The binder covered a largely helical surface of the target, where lysines and arginines lay among nonpolar side chains. The target was a type II toxin-antitoxin system mRNA interferase toxin of the RelE/StbE family, from a Myxococcales bacterium, and the binder was a nanobody of 113 residues. All complexes were modeled and all binding outcomes were predicted from them, so nothing was measured.

Target sequence: MNLTRRVQKQILKLPAHVQRKLLTWSRMVGKLGLEEVRKVPGWHDEPLVGPRRDSRSIRLSRAYRAMYRVVQDRGEEVVSVEEVNKHDY

Starting binder sequence: DVQLQASGGGSVQAGGSLRLSCVASQNLLSVDIVGWYRQVPGSQRERVALIVDDDTFYAGSVEGRFTISRDNAKNSIYLQMNNLKPEDSAVYYCRAYADRSYWGQGTQVTVSS

Predicted complex (target, then binder):
């Protein structure tokens, strides 16, 4: 799984429970594969629309979602976390 | 290598309960993903429940009726199945993910109307 430098900095500022949830998702993806993890309903893995239609989101908590896409890196599919956003009301 | 032994299956009427057990040959302290899957002949195995670290995840069809747990002191993984329905009939397999995925041999659950 790839993280941009911007995302790495975002992660350090997140609440501890949100950081733990992202780590859990990453571990599941690495061990079970993305296709299986997408079938787990607790993650609410949904496609984005419009300009980000190549990306998907997962729910880390009530207020936080992570955006990711699958990219090719040297002939392998790699999950790239692109952004972690807070969605307060 | 991790060997998994599943047990606790059987026949029960709809509305009944069963508890499945899965005993590992090695301690599970370093195993961060364990779970139960089920399979009806002719279909792929489907995920029923997982424990990932301290989090649990359930298939929508069993949520609220099934409870997964683990007891590291007994090297065991459990599935408490309540309010069983005929569509829950399947062979149930436990899974532990250590260096790779290890599967139990399965235990048959049959739920009659």

Residues were numbered sequentially along each chain, without an antibody scheme. Every change was made in the binder, and each design was built on and compared with the best so far, called the template.

The first design carried I33S in CDR1, where the isoleucine had rested against target M28, K31 and L32. Should the binder carry this change, the prediction ran, its affinity would fall. The serine variant could not be placed reliably on the target. A small polar side chain probably left this nonpolar patch poorly covered.

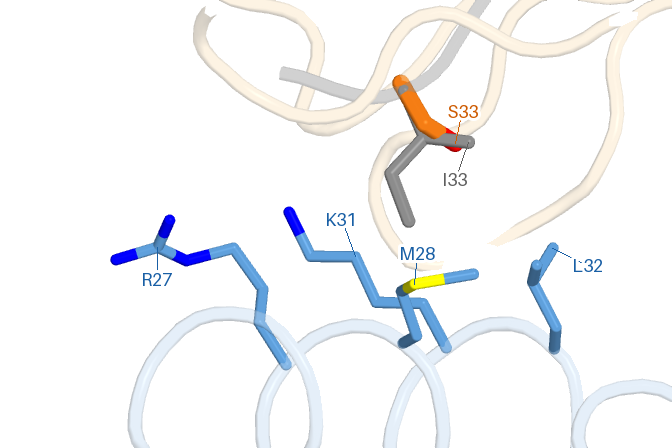
I33S laid onto the earlier design's pose near target R27, M28, K31 and L32, with the old side chain gray, the new one orange and target residues blue. These views use one predicted model apiece and draw its polar contacts as dashes; the description keeps to bonds found in a majority of the models.

L29K+Y97V came next. In CDR1, L29 had made no lasting contact, while Y97 in CDR3 had leaned on target K31 and hydrogen-bonded to its backbone. This variant was predicted to bind more tightly and became the template. K29 stayed clear of the target, and V97 kept the side-chain contact without the hydrogen bond. A compact nonpolar group may have suited the lysine's hydrocarbon stem, though neither change was tested alone.

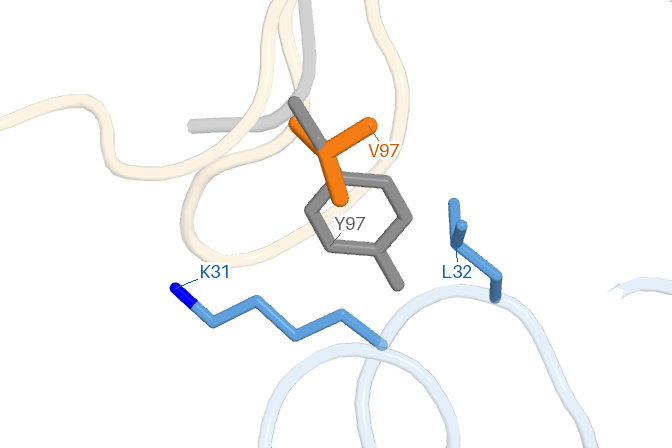
Y97V beside target K31 and L32.

I33Y+A98W enlarged both the isoleucine on target M28, K31 and L32 and a CDR3 alanine that only grazed target K31. For this pair, predicted binding got far worse. No dependable arrangement of the complex emerged. Crowding by one or both aromatic rings was a plausible cause.

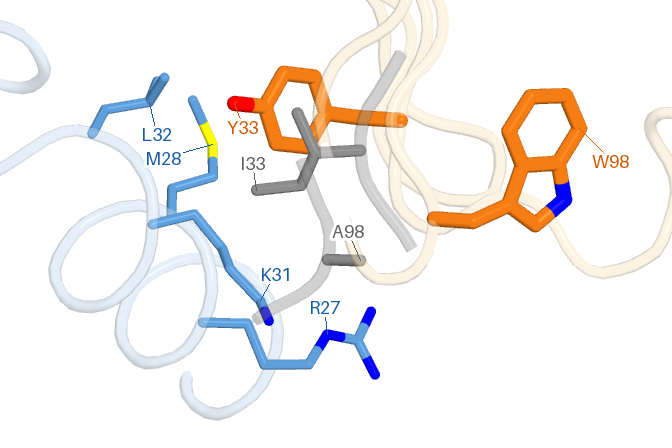
I33Y+A98W with target R27, M28, K31 and L32.

V31D+V34L altered two CDR1 valines, neither in steady contact with the target. With these changes, the modeled binder might well bind more avidly, and it became the template. Binder D31 lay against target R27 and formed a salt bridge and a backbone hydrogen bond with target K31, while L34 made no lasting contact. Binder D32 let go of R27, and binder F57 reached target K21. Another acid beside basic residues offered a likely explanation, although L34 could have helped by supporting the loop.

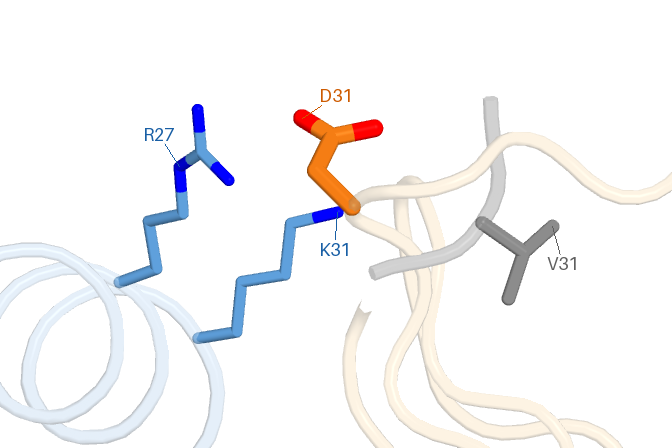
V31D near target R27 and K31, with the old binder laid onto the new pose.

V52T+F57Y added hydroxyl groups in CDR2. V52 had sat against target T24 and M28, and F57 had spanned target K21, T24, M28, V40 and W43. The computed verdict was impairment. T52 kept the valine's contacts, and Y57 hydrogen-bonded to K21, but both Y57 and binder D55 lost touch with T24. Added polarity may have been costly on this partly nonpolar surface.

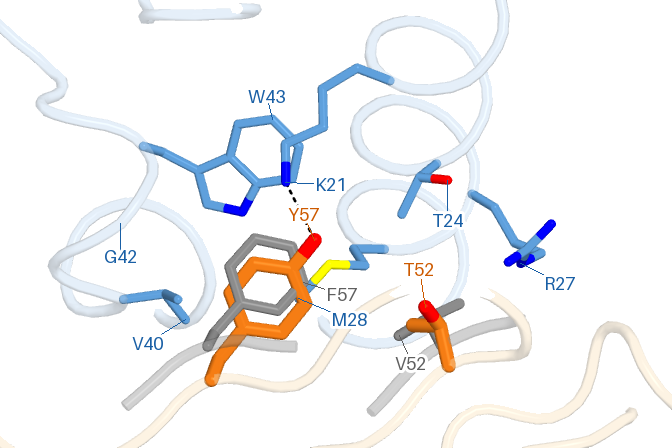
V52T+F57Y among target K21, T24, R27, M28, V40, G42 and W43.

I33D+R95N replaced the isoleucine on target M28, K31 and L32 along with the CDR3 arginine that formed a salt bridge to target E36. Were the binder to carry both, its affinity was expected to fall sharply. Its position on the target was left uncertain. Putting a charge on a nonpolar patch and removing an ion pair could each have done harm.

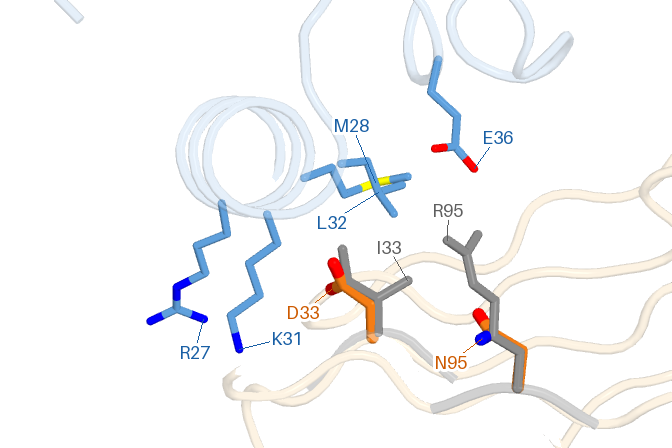
I33D+R95N laid onto the earlier design's pose, with target R27, M28, K31, L32 and E36.

V52T+R95N combined changes at the valine on target T24 and M28 and the arginine paired with target E36. This variant bound far less tightly than the template in the prediction. T52 held its contacts, but N95 made no steady ones, and binder D32 lost its salt bridge to target K31. The short, neutral asparagine probably could not stand in for arginine, though the threonine may have shared the blame.

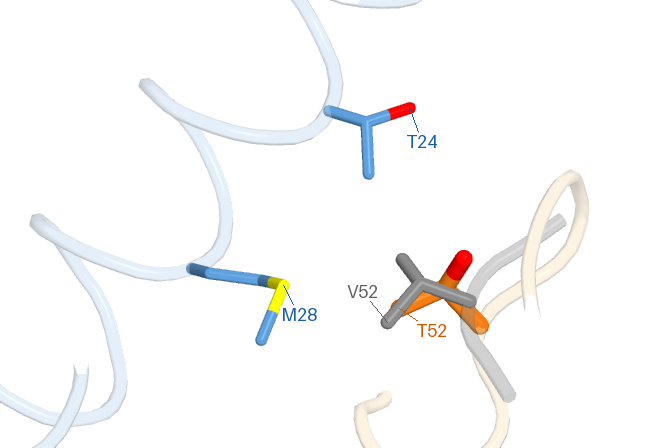
V52T against target T24 and M28.

I33E+A59E placed acids at the isoleucine covering target M28, K31 and L32 and at a CDR2 alanine that brushed target P41. Here, computed binding got much worse. The modeling settled on no trustworthy complex. Despite the lysine nearby, a carboxylate at binder position 33 probably suited the methionine and leucine poorly; the effect of E59 could not be separated.

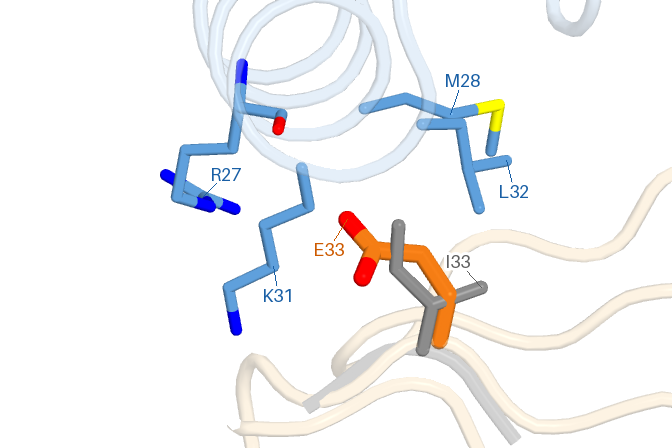
I33E near target R27, M28, K31 and L32.

D32G+D55H removed two binder acids. D32 had paired with target K31, while D55 in CDR2 had formed salt bridges with target R20 and K21 and hydrogen-bonded to T24. With this pair, the binder was expected to bind far less avidly. G32 scarcely reached K31, and H55 merely rested against K21. Binder D53 picked up a hydrogen bond to T24, which apparently did not make up for the lost charge pairing.

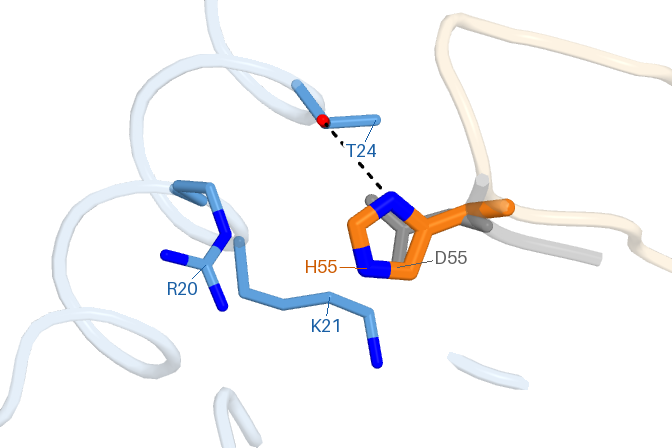
D55H with target R20, K21 and T24.

A98L lengthened the CDR3 alanine at the edge of target K31. The predicted verdict was essentially no change, and the template was kept. The leucine also only grazed K31, while binder V52 slipped off target T24 and binder F57 off target K21. The extra carbons seemed to find little to cover.

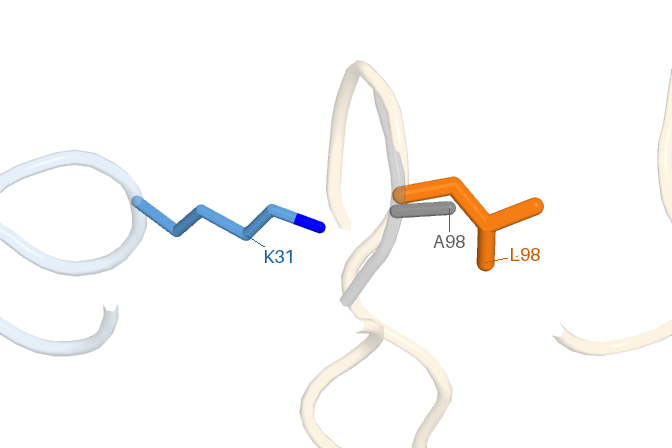
A98L beside target K31.

D32N+L50Q put amides in place of the acid paired with target K31 and a CDR2 leucine resting on target V40. Should the binder carry them, its modeled affinity would drop. N32 lost the salt bridge, and Q50 made only glancing contact with target M28, L32 and V40. Since asparagine nearly matches aspartate in shape, the charge may have mattered, but the loss of leucine's nonpolar contact could have counted as much.

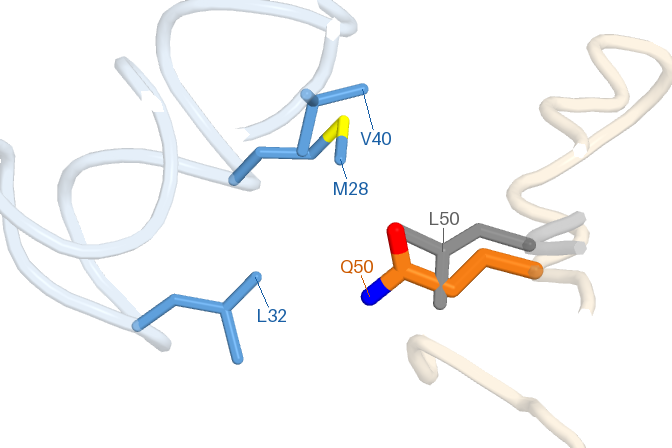
L50Q near target M28, L32 and V40.

F57I exchanged the CDR2 ring that stretched across target K21, T24, M28, V40 and W43. This variant was predicted to bind far less tightly than the template. No credible placement was found for it. As the only change, it suggested that being nonpolar was not enough here: a shorter, branched side chain probably lacked the ring's reach and flat face.

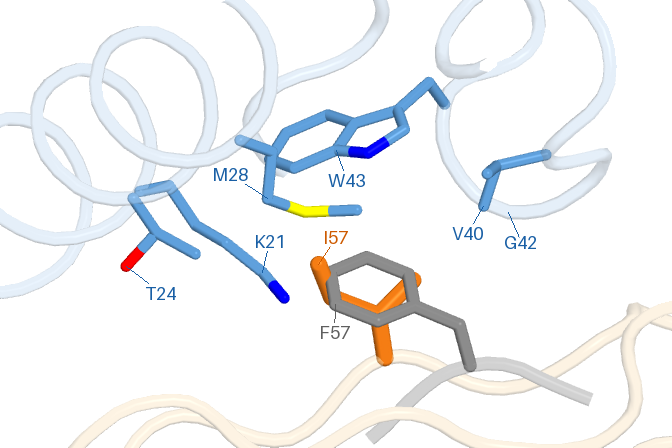
F57I among target K21, T24, M28, V40, G42 and W43.

I33L+D55H changed the isoleucine on target M28, K31 and L32 and the aspartate engaging target R20, K21 and T24. When it came to this pair, predicted binding got much worse. L33 kept M28 and L32 but lost K31, as did the salt bridge from binder D32. H55 touched K21 and T24 without ion pairing. Both designs containing D55H had fared very poorly, which pointed toward the acid without isolating it from the altered branching at position 33.

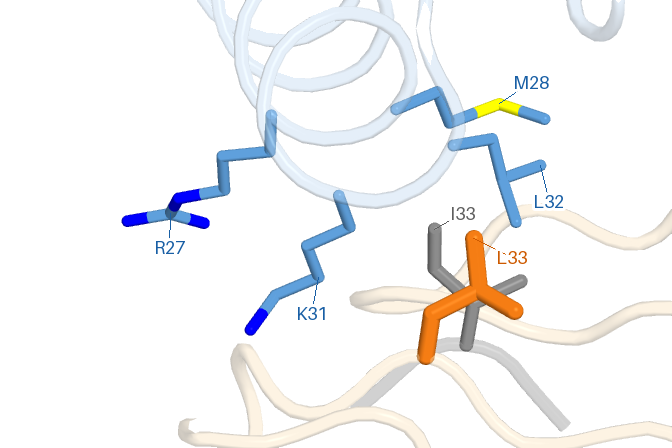
I33L with target R27, M28, K31 and L32.

V97Y+A98P restored the CDR3 tyrosine, replacing a valine that by then lay against target K31 and L32, and changed the alanine that skimmed K31. With these, the modeled binder might well bind less avidly. Y97 kept the valine's contacts, and both new residues made hydrogen bonds involving backbone atoms with K31, but binder F57 withdrew from target K21 and T24. A bulkier, stiffer CDR3 may have shifted the binder at the expense of CDR2.

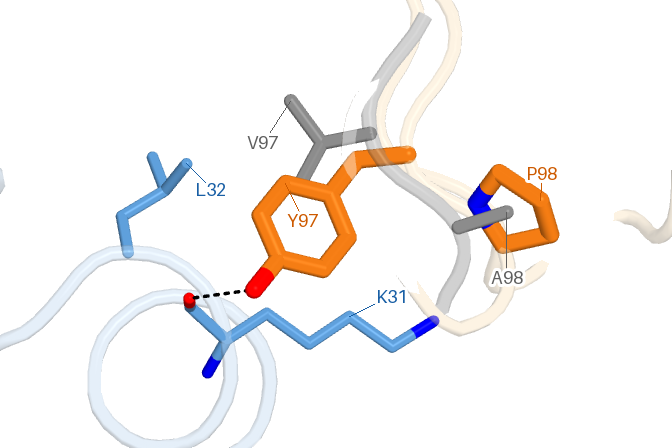
V97Y+A98P next to target K31 and L32.

A59W+R95W introduced tryptophans at the alanine brushing target P41 and the arginine paired with target E36. The computed verdict on this design was impairment. W59 covered target V40 and P41 and hydrogen-bonded to the backbone of target K39, while W95 lay against target L32. The added contact apparently did not repay the missing E36 salt bridge, although the two changes could not be judged separately.

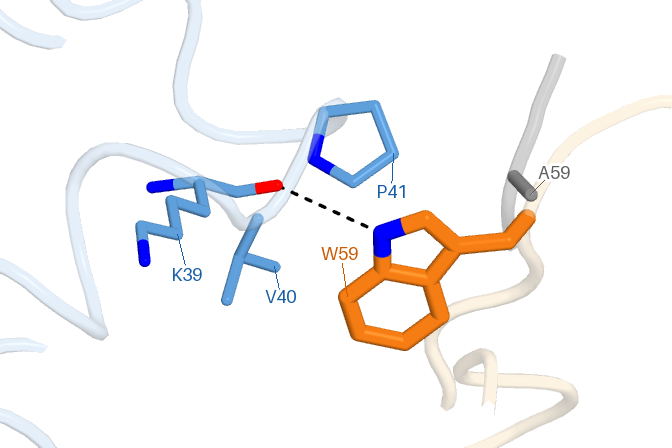
A59W near target K39, V40 and P41.

D54I replaced a CDR2 aspartate that only just reached target R20. Should the binder carry it, affinity was predicted to rise, and this design became the template. The isoleucine settled against R20. The aspartate had made no salt bridge there, so a nonpolar group probably made better use of the arginine's long hydrocarbon stem.

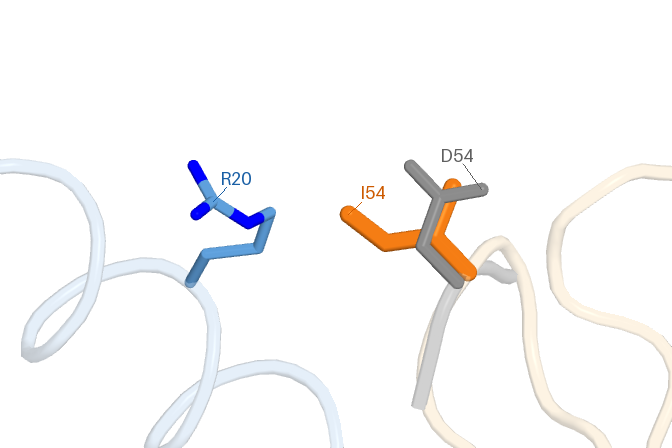
D54I beside target R20.

D32P+D53Y changed the acid paired with target K31 and a CDR2 acid that by then merely skirted target R20. This variant bound less tightly than the template in the prediction. Y53 lay across target L23, T24 and R27, but P32 made no stable contact. Binder D31 also lost its bonds to K31 as the CDR1 backbone turned to R27. Proline may have reshaped the loop, costing more than the tyrosine added.

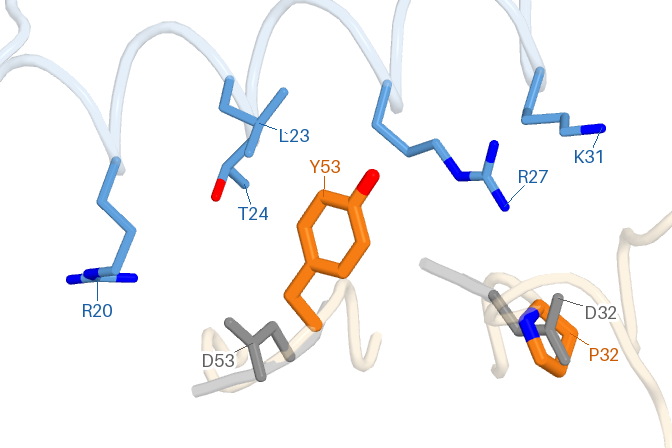
D32P+D53Y with target R20, L23, T24, R27 and K31.

D53G+D99S removed the acid skirting target R20 and a CDR3 acid with no lasting contact. For this pair, computed binding stayed about where it was, and the template was retained. Neither new residue engaged the target steadily. Acids without a close partner seemed to contribute little.

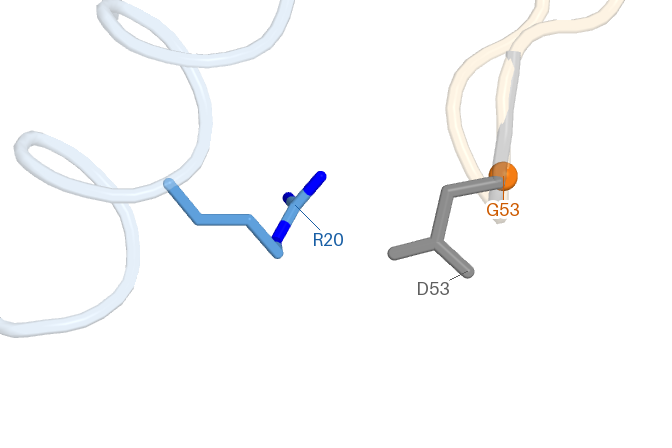
D53G near target R20.

I33V+F57R shortened the isoleucine on target M28, K31 and L32 and replaced the ring spanning target K21, T24, M28, V40 and W43. With both, the binder was expected to bind less avidly. V33 kept the isoleucine's contacts. R57 still reached V40 and W43, but left T24 and M28 and brought its positive charge close to K21. Repulsion and lost nonpolar contact were likely causes, though the smaller valine may also have cost something.

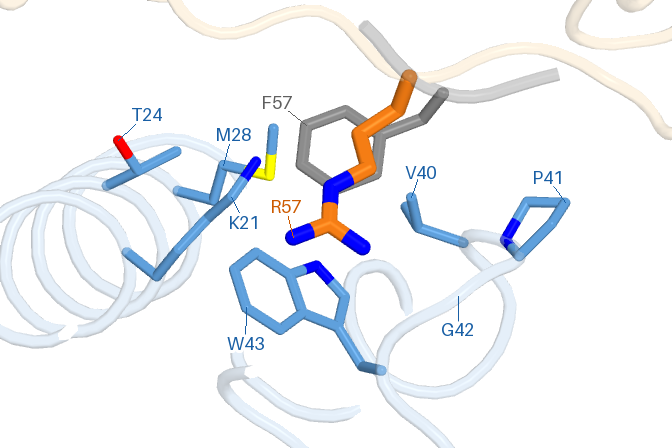
F57R among target K21, T24, M28, V40, P41, G42 and W43.

The best design overall was the template carrying L29K+V31D+V34L+D54I+Y97V. It was predicted to bind far better than the starting binder, and its modeled interface was moderately confident.

Final binder sequence: DVQLQASGGGSVQAGGSLRLSCVASQNLKSDDILGWYRQVPGSQRERVALIVDIDTFYAGSVEGRFTISRDNAKNSIYLQMNNLKPEDSAVYYCRAVADRSYWGQGTQVTVSS

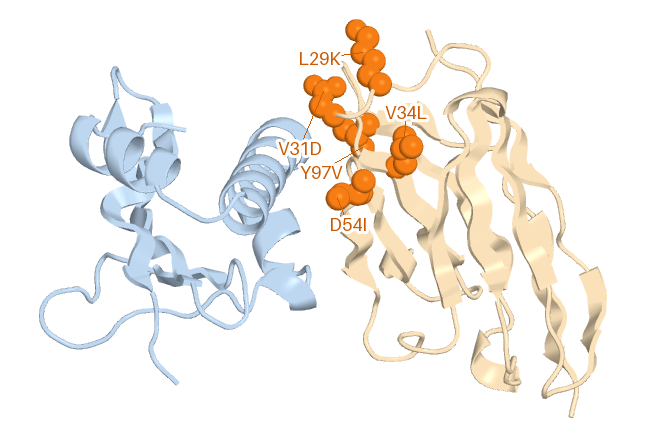
The whole final complex, with the target pale blue, the binder pale orange and side chains that differ from the start as orange spheres.

The predictions favored a nonpolar center, with binder I33 on target M28, K31 and L32, and binder F57 reaching from target K21 and T24 across M28 to V40 and W43. Single changes supported both residues, and no design replacing either matched its template. Binder V52 and V97 added compact nonpolar contacts, and I54 against target R20 was the only gain traced to one change.

Around that center, the predictions favored well-placed charges: binder D31 and D32 facing target K31, binder D55 near target K21 and T24, and binder R95 paired with target E36. That evidence came from paired changes and was less certain. Binder positions 53, 98 and 99 tolerated some substitutions. The changes to avoid, by these predictions, were polar, charged or bulky side chains at binder position 33, loss of the phenylalanine at 57, a positive charge beside target K21, and trading established salt bridges for extra surface contact.